Side-chain swaps in an antibody against a 4Fe-4S ferredoxin-type protein

The target, a 4Fe-4S ferredoxin-type domain-containing protein: MMTIPVVEQKLCTGCGECVEVCEANAIRIVGEKARIDYNRCYNSNGSNCRACVDVCPRGAIRLVD

The starting antibody variable domains: VH: EVQLVESGGALVQPGRSLRLSCAASGFTFSSHPMHWVRQAPGKGLEWVSGISGSGRKTGYADSVKGRFTISRDNAKNSLYLQVNSLRAEDTALYYCVKEGPGSPGNGGGFGTLYYWGQGTLVTVSS VL: DIVMTQFPLSLPVTPGEPASISCRSSQSVVFGGEDTLLDWYLQKPGQSPQLLIYLVSKRASGVPDRFSGSGSGTDFTLKISRVEAEDVGVYYCMQHYDPATFGQGTRLEIK

A model of the two together, with the target as the first chain:
């Protein structure tokens, strides 16, 4: 069972910290909110990356099964 | 008001180097990815390089990899492009470009190219 | 690299008439299954490029509503409902799903 990052849109301010830390280039800011491309995200292939979760100053990104 | 002013373009011989600069004002420079886009005389647009707000991520077009280096000095609100081993094909007007406020990318070639400077001309000729 | 192909390359138009410019990408430019990373730029004679349309159909600030964008997947269209003299210039599509690439440009001229 893989664990993927999910953005809680209500909490996201569009600050872009997650965009900069994502080595997979899987995150963009669209409409002032973070969006994740799961085709690019390393966790979609079973990795355990937490970079975007850890950097978010609002706690807006969480790992979900 | 966003202002981007490029400088450093010149007429040079093949194999020489130049350092292009872009002075930025009217926004929090360190929060925004920046890009260089070039246009050969009478030709279309070509993205050259991009850099993240912190400078930690960079990207390059294949045509310039290994020869060009993008950098920024956030204390001076300045973007740079070191252009080495210049070829005739590098002759172009070089634009400094800021991404838009509502759709930032990571600077590696991703993002909407919202604000453009006037360009600085590099001519490479024997 | 994703190749962007524009058609036509030259577009003579009578003032007051509509114009349509096509752009095709060599692969999908849809990010996350939702956002299509396709923008349009205009370069007026002697000027730097300016953003017209972003994310396929959203007009940039100050762009008149006679400009509209549409499309999906790999096929995109910029339309001008009634061409004015100030619309003369070269129009470029650009994708930024991967490192940015532009179409070859479409030169719009008044005939």

The site spans a target helix carrying Glu17 and Glu20, strands carrying Arg28, Ile29, Val30 and Arg35, and loops carrying Asn25, Asp37 and Arg40. All structures and binding effects here are computed, not measured. Numbering runs sequentially along each chain. Each round is compared with the reference, the best design so far.

Problem 1. Tell me if heavy-chain proline 104 to arginine, with light-chain glycine 32 to alanine, compromises predicted binding.

Solution. It doesn't; it strengthens it, and both swaps enter the reference. Pro104 only rests against target Ile29. Arginine keeps that contact and hydrogen-bonds to the backbones of target Gly14 and Ile29, plausibly helped by having the backbone NH that proline lacks. Ala32 trades glycine's backbone hydrogen bond to target Asp37 for packing. Neither swap can claim sole credit.

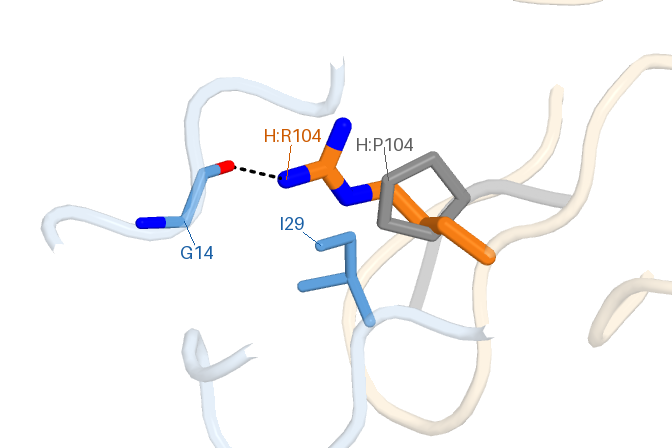
Heavy-chain proline 104 (gray) to arginine (orange), with target Gly14 and Ile29 (blue). In every panel, a dashed line is a polar contact in that particular model; the text goes by what most predictions agree on, which may be fewer bonds.

Problem 2. Is predicted binding better, worse or the same with heavy-chain arginine 104 to glycine and phenylalanine 110 to isoleucine, plus light-chain threonine 36 to leucine and aspartate 98 to serine?

Solution. Worse. Gly104 keeps the backbone bond to target Ile29 but loses the packing there and the bond to Gly14. Ile110 lets go of target Asn25, and neutral Ser98 forfeits the salt bridge to target Arg40. Position 36 makes no lasting contact either way.

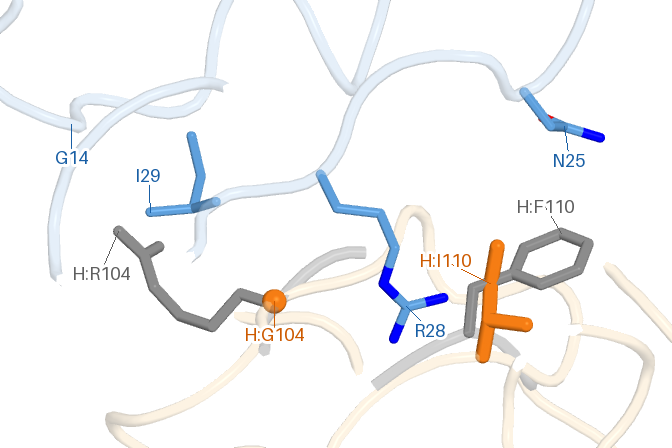
Heavy-chain arginine 104 to glycine and phenylalanine 110 to isoleucine, with target Gly14, Asn25, Arg28 and Ile29.

Problem 3. How does predicted binding shift, if at all, with heavy-chain phenylalanine 110 to leucine, plus light-chain phenylalanine 31 to valine, aspartate 35 to arginine and tyrosine 97 to methionine?

Solution. Sharply downward, with no trustworthy placement of the antibody. In the reference, Phe31 lies across target Ala26, Ile27, Arg28, Arg35 and Asp37, while Asp35 pairs with target Arg35. Removing aromatic rings and reversing that charge probably costs both fit and attraction.

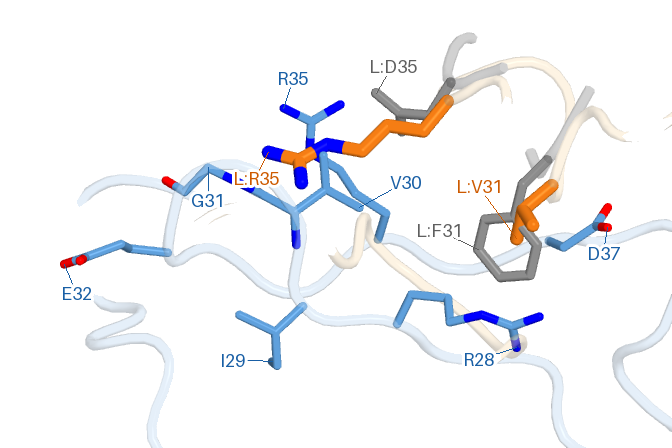
Light-chain phenylalanine 31 to valine and aspartate 35 to arginine, overlaid on the reference pose near target Arg28, Val30 and Arg35.

Problem 4. Do heavy-chain glycine 53 to leucine and asparagine 106 to tyrosine, plus light-chain phenylalanine 31 and aspartate 35 each to glycine, weaken or strengthen predicted binding?

Solution. They weaken it greatly. Leu53 gains contact with target Glu20, and Tyr106 spreads over much of the patch Phe31 covered. But the new glycines only graze target Arg28, and the salt bridges to target Arg35 vanish. The borrowed ring apparently cannot compensate.

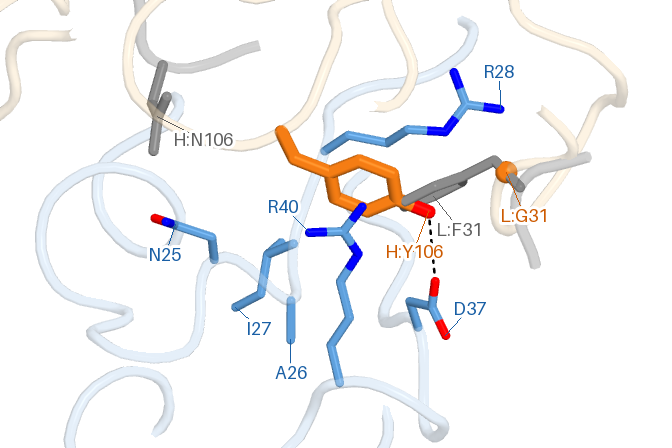
Heavy-chain asparagine 106 to tyrosine and light-chain phenylalanine 31 to glycine, with the reference overlaid on the new pose near target Asn25, Arg28 and Asp37.

Problem 5. Tell me if heavy-chain glycine 53 to leucine, glycine 102 to phenylalanine and arginine 104 to tyrosine, plus light-chain alanine 32 to lysine, compromise predicted binding.

Solution. Yes, severely, and no reliable complex emerges. Gly102 sits beside target Ile29 to Gly31, where a ring may not fit, and the arginine that reaches target Gly14 is gone. The cause remains uncertain.

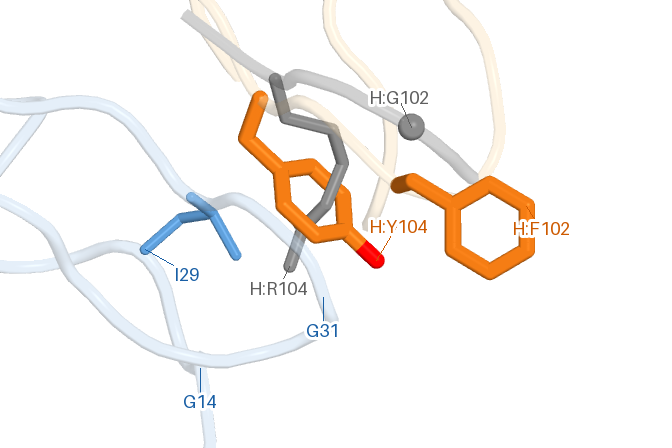
Heavy-chain arginine 104 to tyrosine and glycine 102 to phenylalanine, with target Gly14, Ile29 and Gly31.

Problem 6. Is predicted binding better, worse or the same with heavy-chain proline 33 to alanine, glycine 53 to lysine, lysine 57 to arginine and asparagine 106 to glycine?

Solution. Better, and all four carry forward. Where glycine only brushes target Glu20, Lys53 engages it, forms a salt bridge with Glu17 and bonds to the Cys15 backbone. A long positive side chain seems suited to this acidic helix. Arg57 keeps lysine's bond to target Cys22 and picks up Asn25, which Gly106 releases. Position 33 stays off the interface.

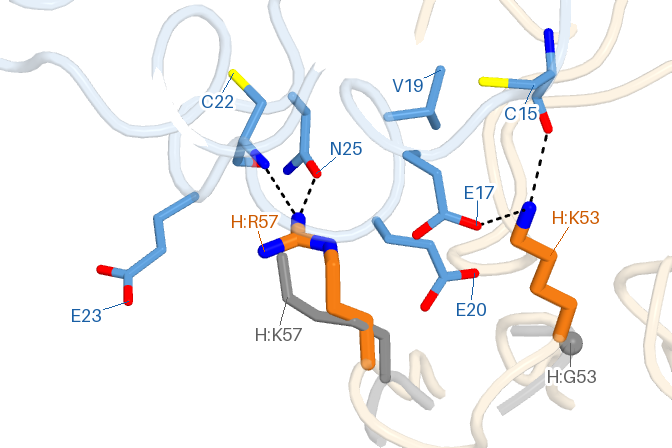
Heavy-chain lysine 57 to arginine and glycine 53 to lysine, with target Cys15, Glu17, Glu20, Cys22 and Asn25.

Problem 7. How does predicted binding shift with heavy-chain serine 54 to lysine and phenylalanine 110 to glutamine, plus light-chain phenylalanine 31 to threonine and glutamate 34 to aspartate?

Solution. Far downward, leaving the pose undetermined. Threonine is unlikely to cover the target surface that Phe31 does, and the shorter Asp34 may fall short of target Arg35. The hydrogen bond from Ser54 to target Glu20 is also at risk.

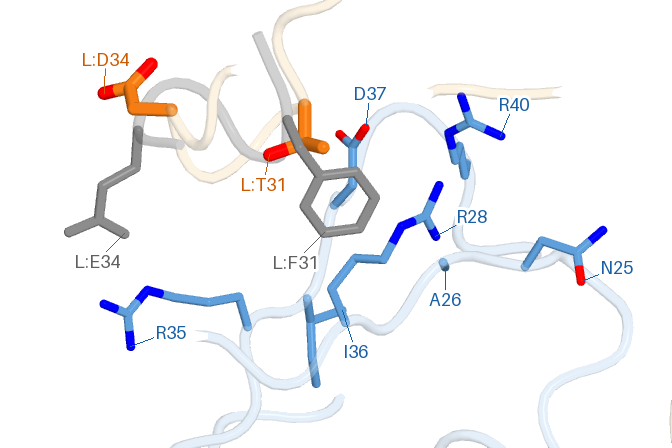
Light-chain phenylalanine 31 to threonine and glutamate 34 to aspartate, overlaid on the reference pose near target Arg28, Arg35 and Asp37.

Problem 8. Does heavy-chain glycine 105 to histidine, with light-chain tyrosine 97 to aspartate, weaken or strengthen predicted binding?

Solution. It weakens it greatly. Asp97 gains a salt bridge to target Arg40, but loses tyrosine's packing there and its backbone bonds to Arg28 and Arg40. His105 makes little contact, the antibody shifts, and heavy-chain Arg104 releases target Gly14 and Ile29. A new charge pair need not repay a disturbed fit.

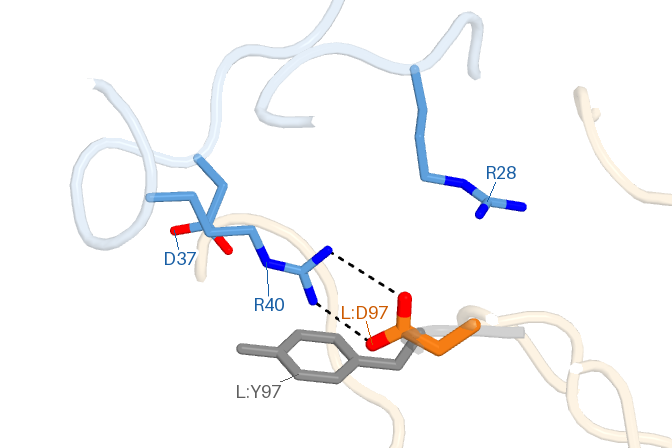
Light-chain tyrosine 97 to aspartate, with target Arg28, Asp37 and Arg40.

Problem 9. Tell me if heavy-chain arginine 104 to tyrosine, plus light-chain glutamate 34 to tryptophan, tyrosine 97 to tryptophan and aspartate 98 to tyrosine, compromises predicted binding.

Solution. Yes, badly. Tyr104 finds target Gly16, Val19 and Glu20 but drops Gly14 and arginine's salt bridge to Glu32. Trp34 merely leans on target Arg35, and Trp97 and Tyr98 scarcely reach target Arg40. Neutral rings seem poor substitutes for these charge pairs.

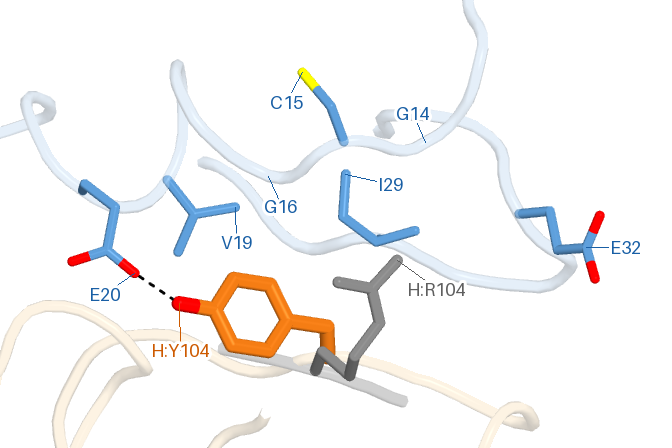
Heavy-chain arginine 104 to tyrosine, with target Gly14, Val19, Glu20, Ile29 and Glu32.

Problem 10. Is predicted binding better, worse or the same with heavy-chain serine 52 to tyrosine, plus light-chain phenylalanine 31 to serine, alanine 32 to methionine and aspartate 98 to glycine?

Solution. Much worse, with no dependable pose to inspect. The Phe31 ring and the acid facing target Arg40 are both removed, and tyrosine may crowd the spot where Ser52 bonds to target Glu20.

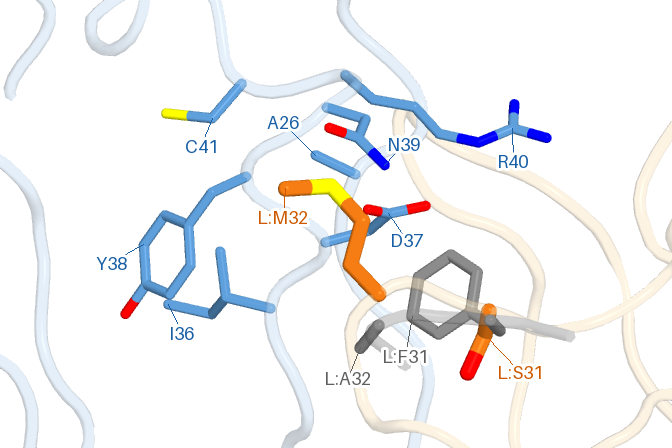
Light-chain phenylalanine 31 to serine and alanine 32 to methionine, overlaid on the reference pose near target Ala26, Asp37 and Arg40.

Problem 11. How does predicted binding shift with heavy-chain serine 103 to tyrosine and glycine 106 to leucine, plus light-chain phenylalanine 31 to leucine and alanine 32 to lysine?

Solution. Steeply downward, and the placement is again uncertain. Leucine keeps the hydrophobic character of Phe31 but not its flat face. The other swaps add bulk beside target Val19, Val30 and Asp37, so crowding is also possible.

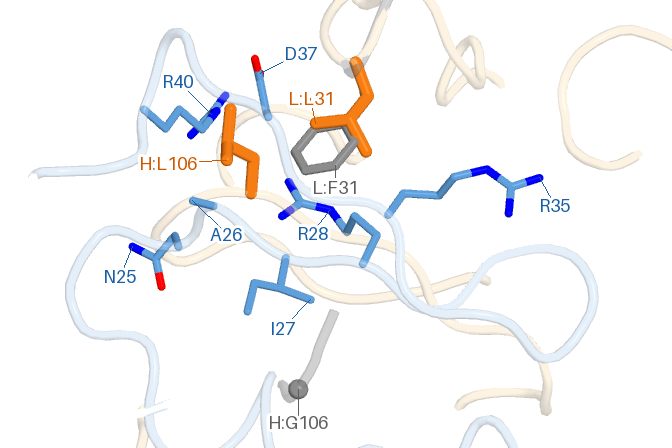
Light-chain phenylalanine 31 and heavy-chain glycine 106 each to leucine, overlaid on the reference pose near target Asn25, Arg28 and Asp37.

Problem 12. Do heavy-chain serine 52 to threonine, lysine 53 to glycine, glycine 100 to asparagine and phenylalanine 110 to tyrosine weaken or strengthen predicted binding?

Solution. They weaken it greatly. Thr52 still bonds to target Glu20, but Gly53 gives up Cys15 and Glu17. Tyr110 loses phenylalanine's packing on target Asn25 and Arg28. Although Asn100 makes no stable contact, nearby Arg104 loses its bonds to target Gly14, Ile29 and Glu32, suggesting a disturbed loop.

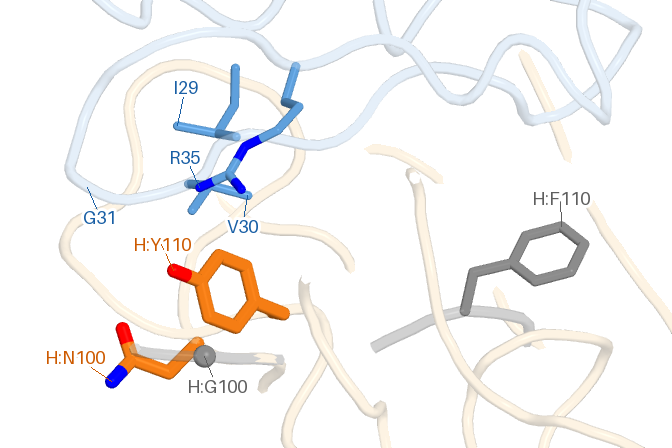
Heavy-chain phenylalanine 110 to tyrosine and glycine 100 to asparagine, with the reference overlaid on the new pose near target Ile29, Val30 and Arg35.

Problem 13. Tell me if heavy-chain serine 103 to alanine, with glycine 105 to tyrosine, compromises predicted binding.

Solution. Yes, it does. Both positions only skim the target before and after, so the contacts offer little explanation. Perhaps the loop needs glycine's flexibility at 105.

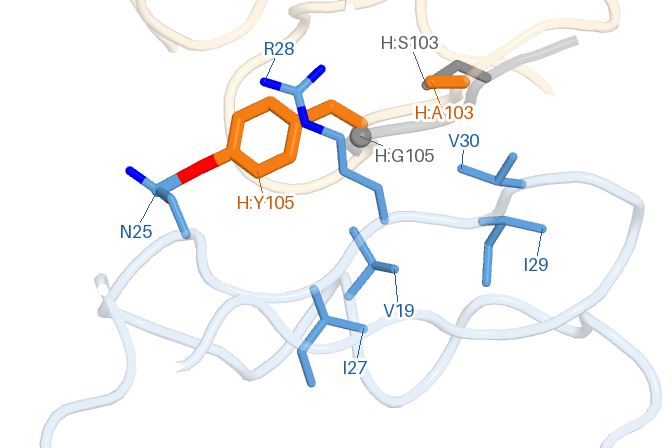
Heavy-chain glycine 105 to tyrosine and serine 103 to alanine, with target Val19, Arg28, Ile29 and Val30.

Problem 14. Is predicted binding better, worse or the same with heavy-chain glycine 105 to leucine, plus light-chain aspartate 35 to asparagine, tyrosine 97 to glycine and aspartate 98 to threonine?

Solution. Far worse. Asn35 still touches target Val30 but, being neutral, cannot form the salt bridge to Arg35. Gly97 and Thr98 surrender the grip on target Arg40, and Leu105 gains nothing in return.

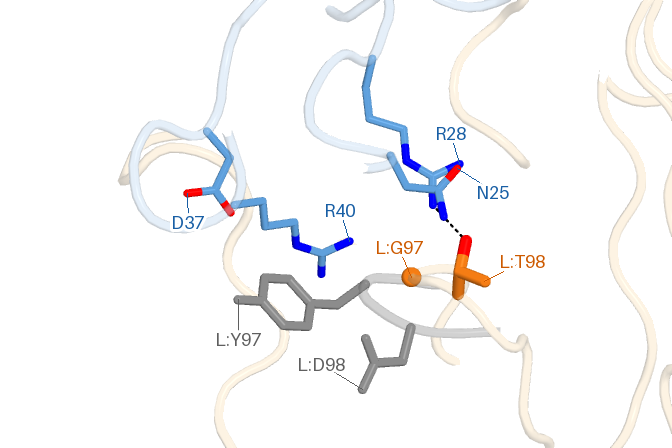
Light-chain tyrosine 97 to glycine and aspartate 98 to threonine, with target Arg28, Asp37 and Arg40.

Problem 15. How does predicted binding shift with heavy-chain serine 103 to valine, glycine 108 to leucine and phenylalanine 110 to glutamine, plus light-chain valine 56 to alanine?

Solution. Upward, and all four join the reference. Val103 packs against target Arg28 and Val30, which serine only grazes, plausibly filling a small gap. Gln110 keeps contact with target Arg28, so a ring is not essential there. Leu108 brushes target Asn25, Ala56 stays clear of the target, and heavy-chain Arg56 regains a salt bridge to target Glu20.

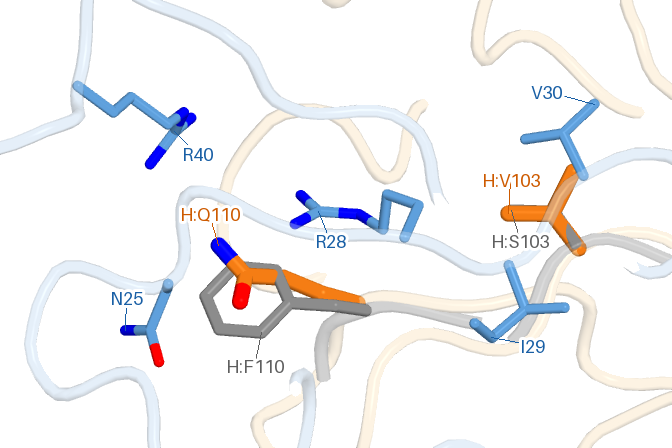
Heavy-chain phenylalanine 110 to glutamine and serine 103 to valine, with target Asn25, Arg28 and Val30.

Problem 16. Does heavy-chain serine 54 to histidine, with light-chain alanine 32 to arginine, weaken or strengthen predicted binding?

Solution. It weakens it, despite added contact. His54 extends from target Glu20 to Glu17, but heavy-chain Arg56 loses its salt bridge to Glu20. Arg32 reaches beyond target Asp37 to Ile36 and Arg35, where the like charges probably repel.

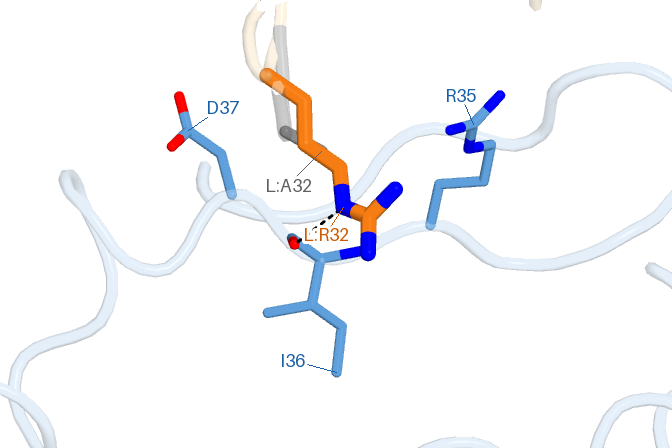
Light-chain alanine 32 to arginine, with target Arg35, Ile36 and Asp37.

The best design combines the swaps of rounds 1, 6 and 15, and is predicted, with a confidently modelled interface, to bind far better than the start: VH: EVQLVESGGALVQPGRSLRLSCAASGFTFSSHAMHWVRQAPGKGLEWVSGISKSGRRTGYADSVKGRFTISRDNAKNSLYLQVNSLRAEDTALYYCVKEGPGVRGGGLGQGTLYYWGQGTLVTVSS VL: DIVMTQFPLSLPVTPGEPASISCRSSQSVVFAGEDTLLDWYLQKPGQSPQLLIYLASKRASGVPDRFSGSGSGTDFTLKISRVEAEDVGVYYCMQHYDPATFGQGTRLEIK

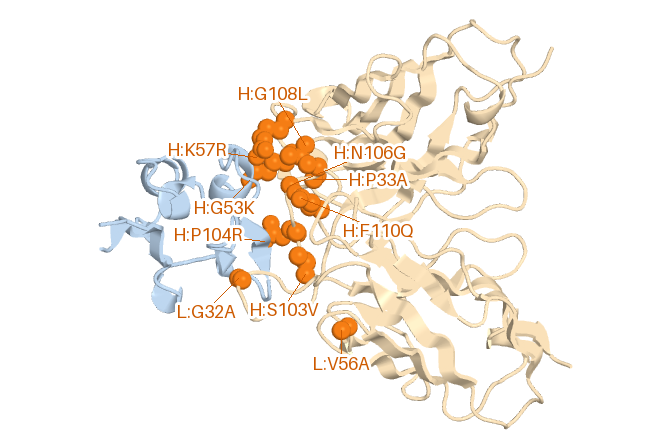
The whole final complex, with the target pale blue, the binder pale orange and side chains changed from the start as orange spheres.

What does this target want? Since swaps always come in groups, these preferences are inferences. The predictions favor long positive side chains at heavy-chain 53 and 56 facing target Glu17 and Glu20, beside small hydrogen-bonding serines at 52 and 54. They favor arginine at heavy-chain 57 for target Cys22 and Asn25, arginine at 104 for Gly14, Ile29 and Glu32, and a compact hydrophobic residue at 103 against Arg28 and Val30.

On the light chain, they favor acids at 34 and 35 for target Arg35 and at 98 for Arg40, with the rings of Phe31 and Tyr97 intact; every variant replacing either ring fares far worse. They disfavor lost salt bridges, positive charge near target Arg35, and bulk at light-chain 32 or heavy-chain 105.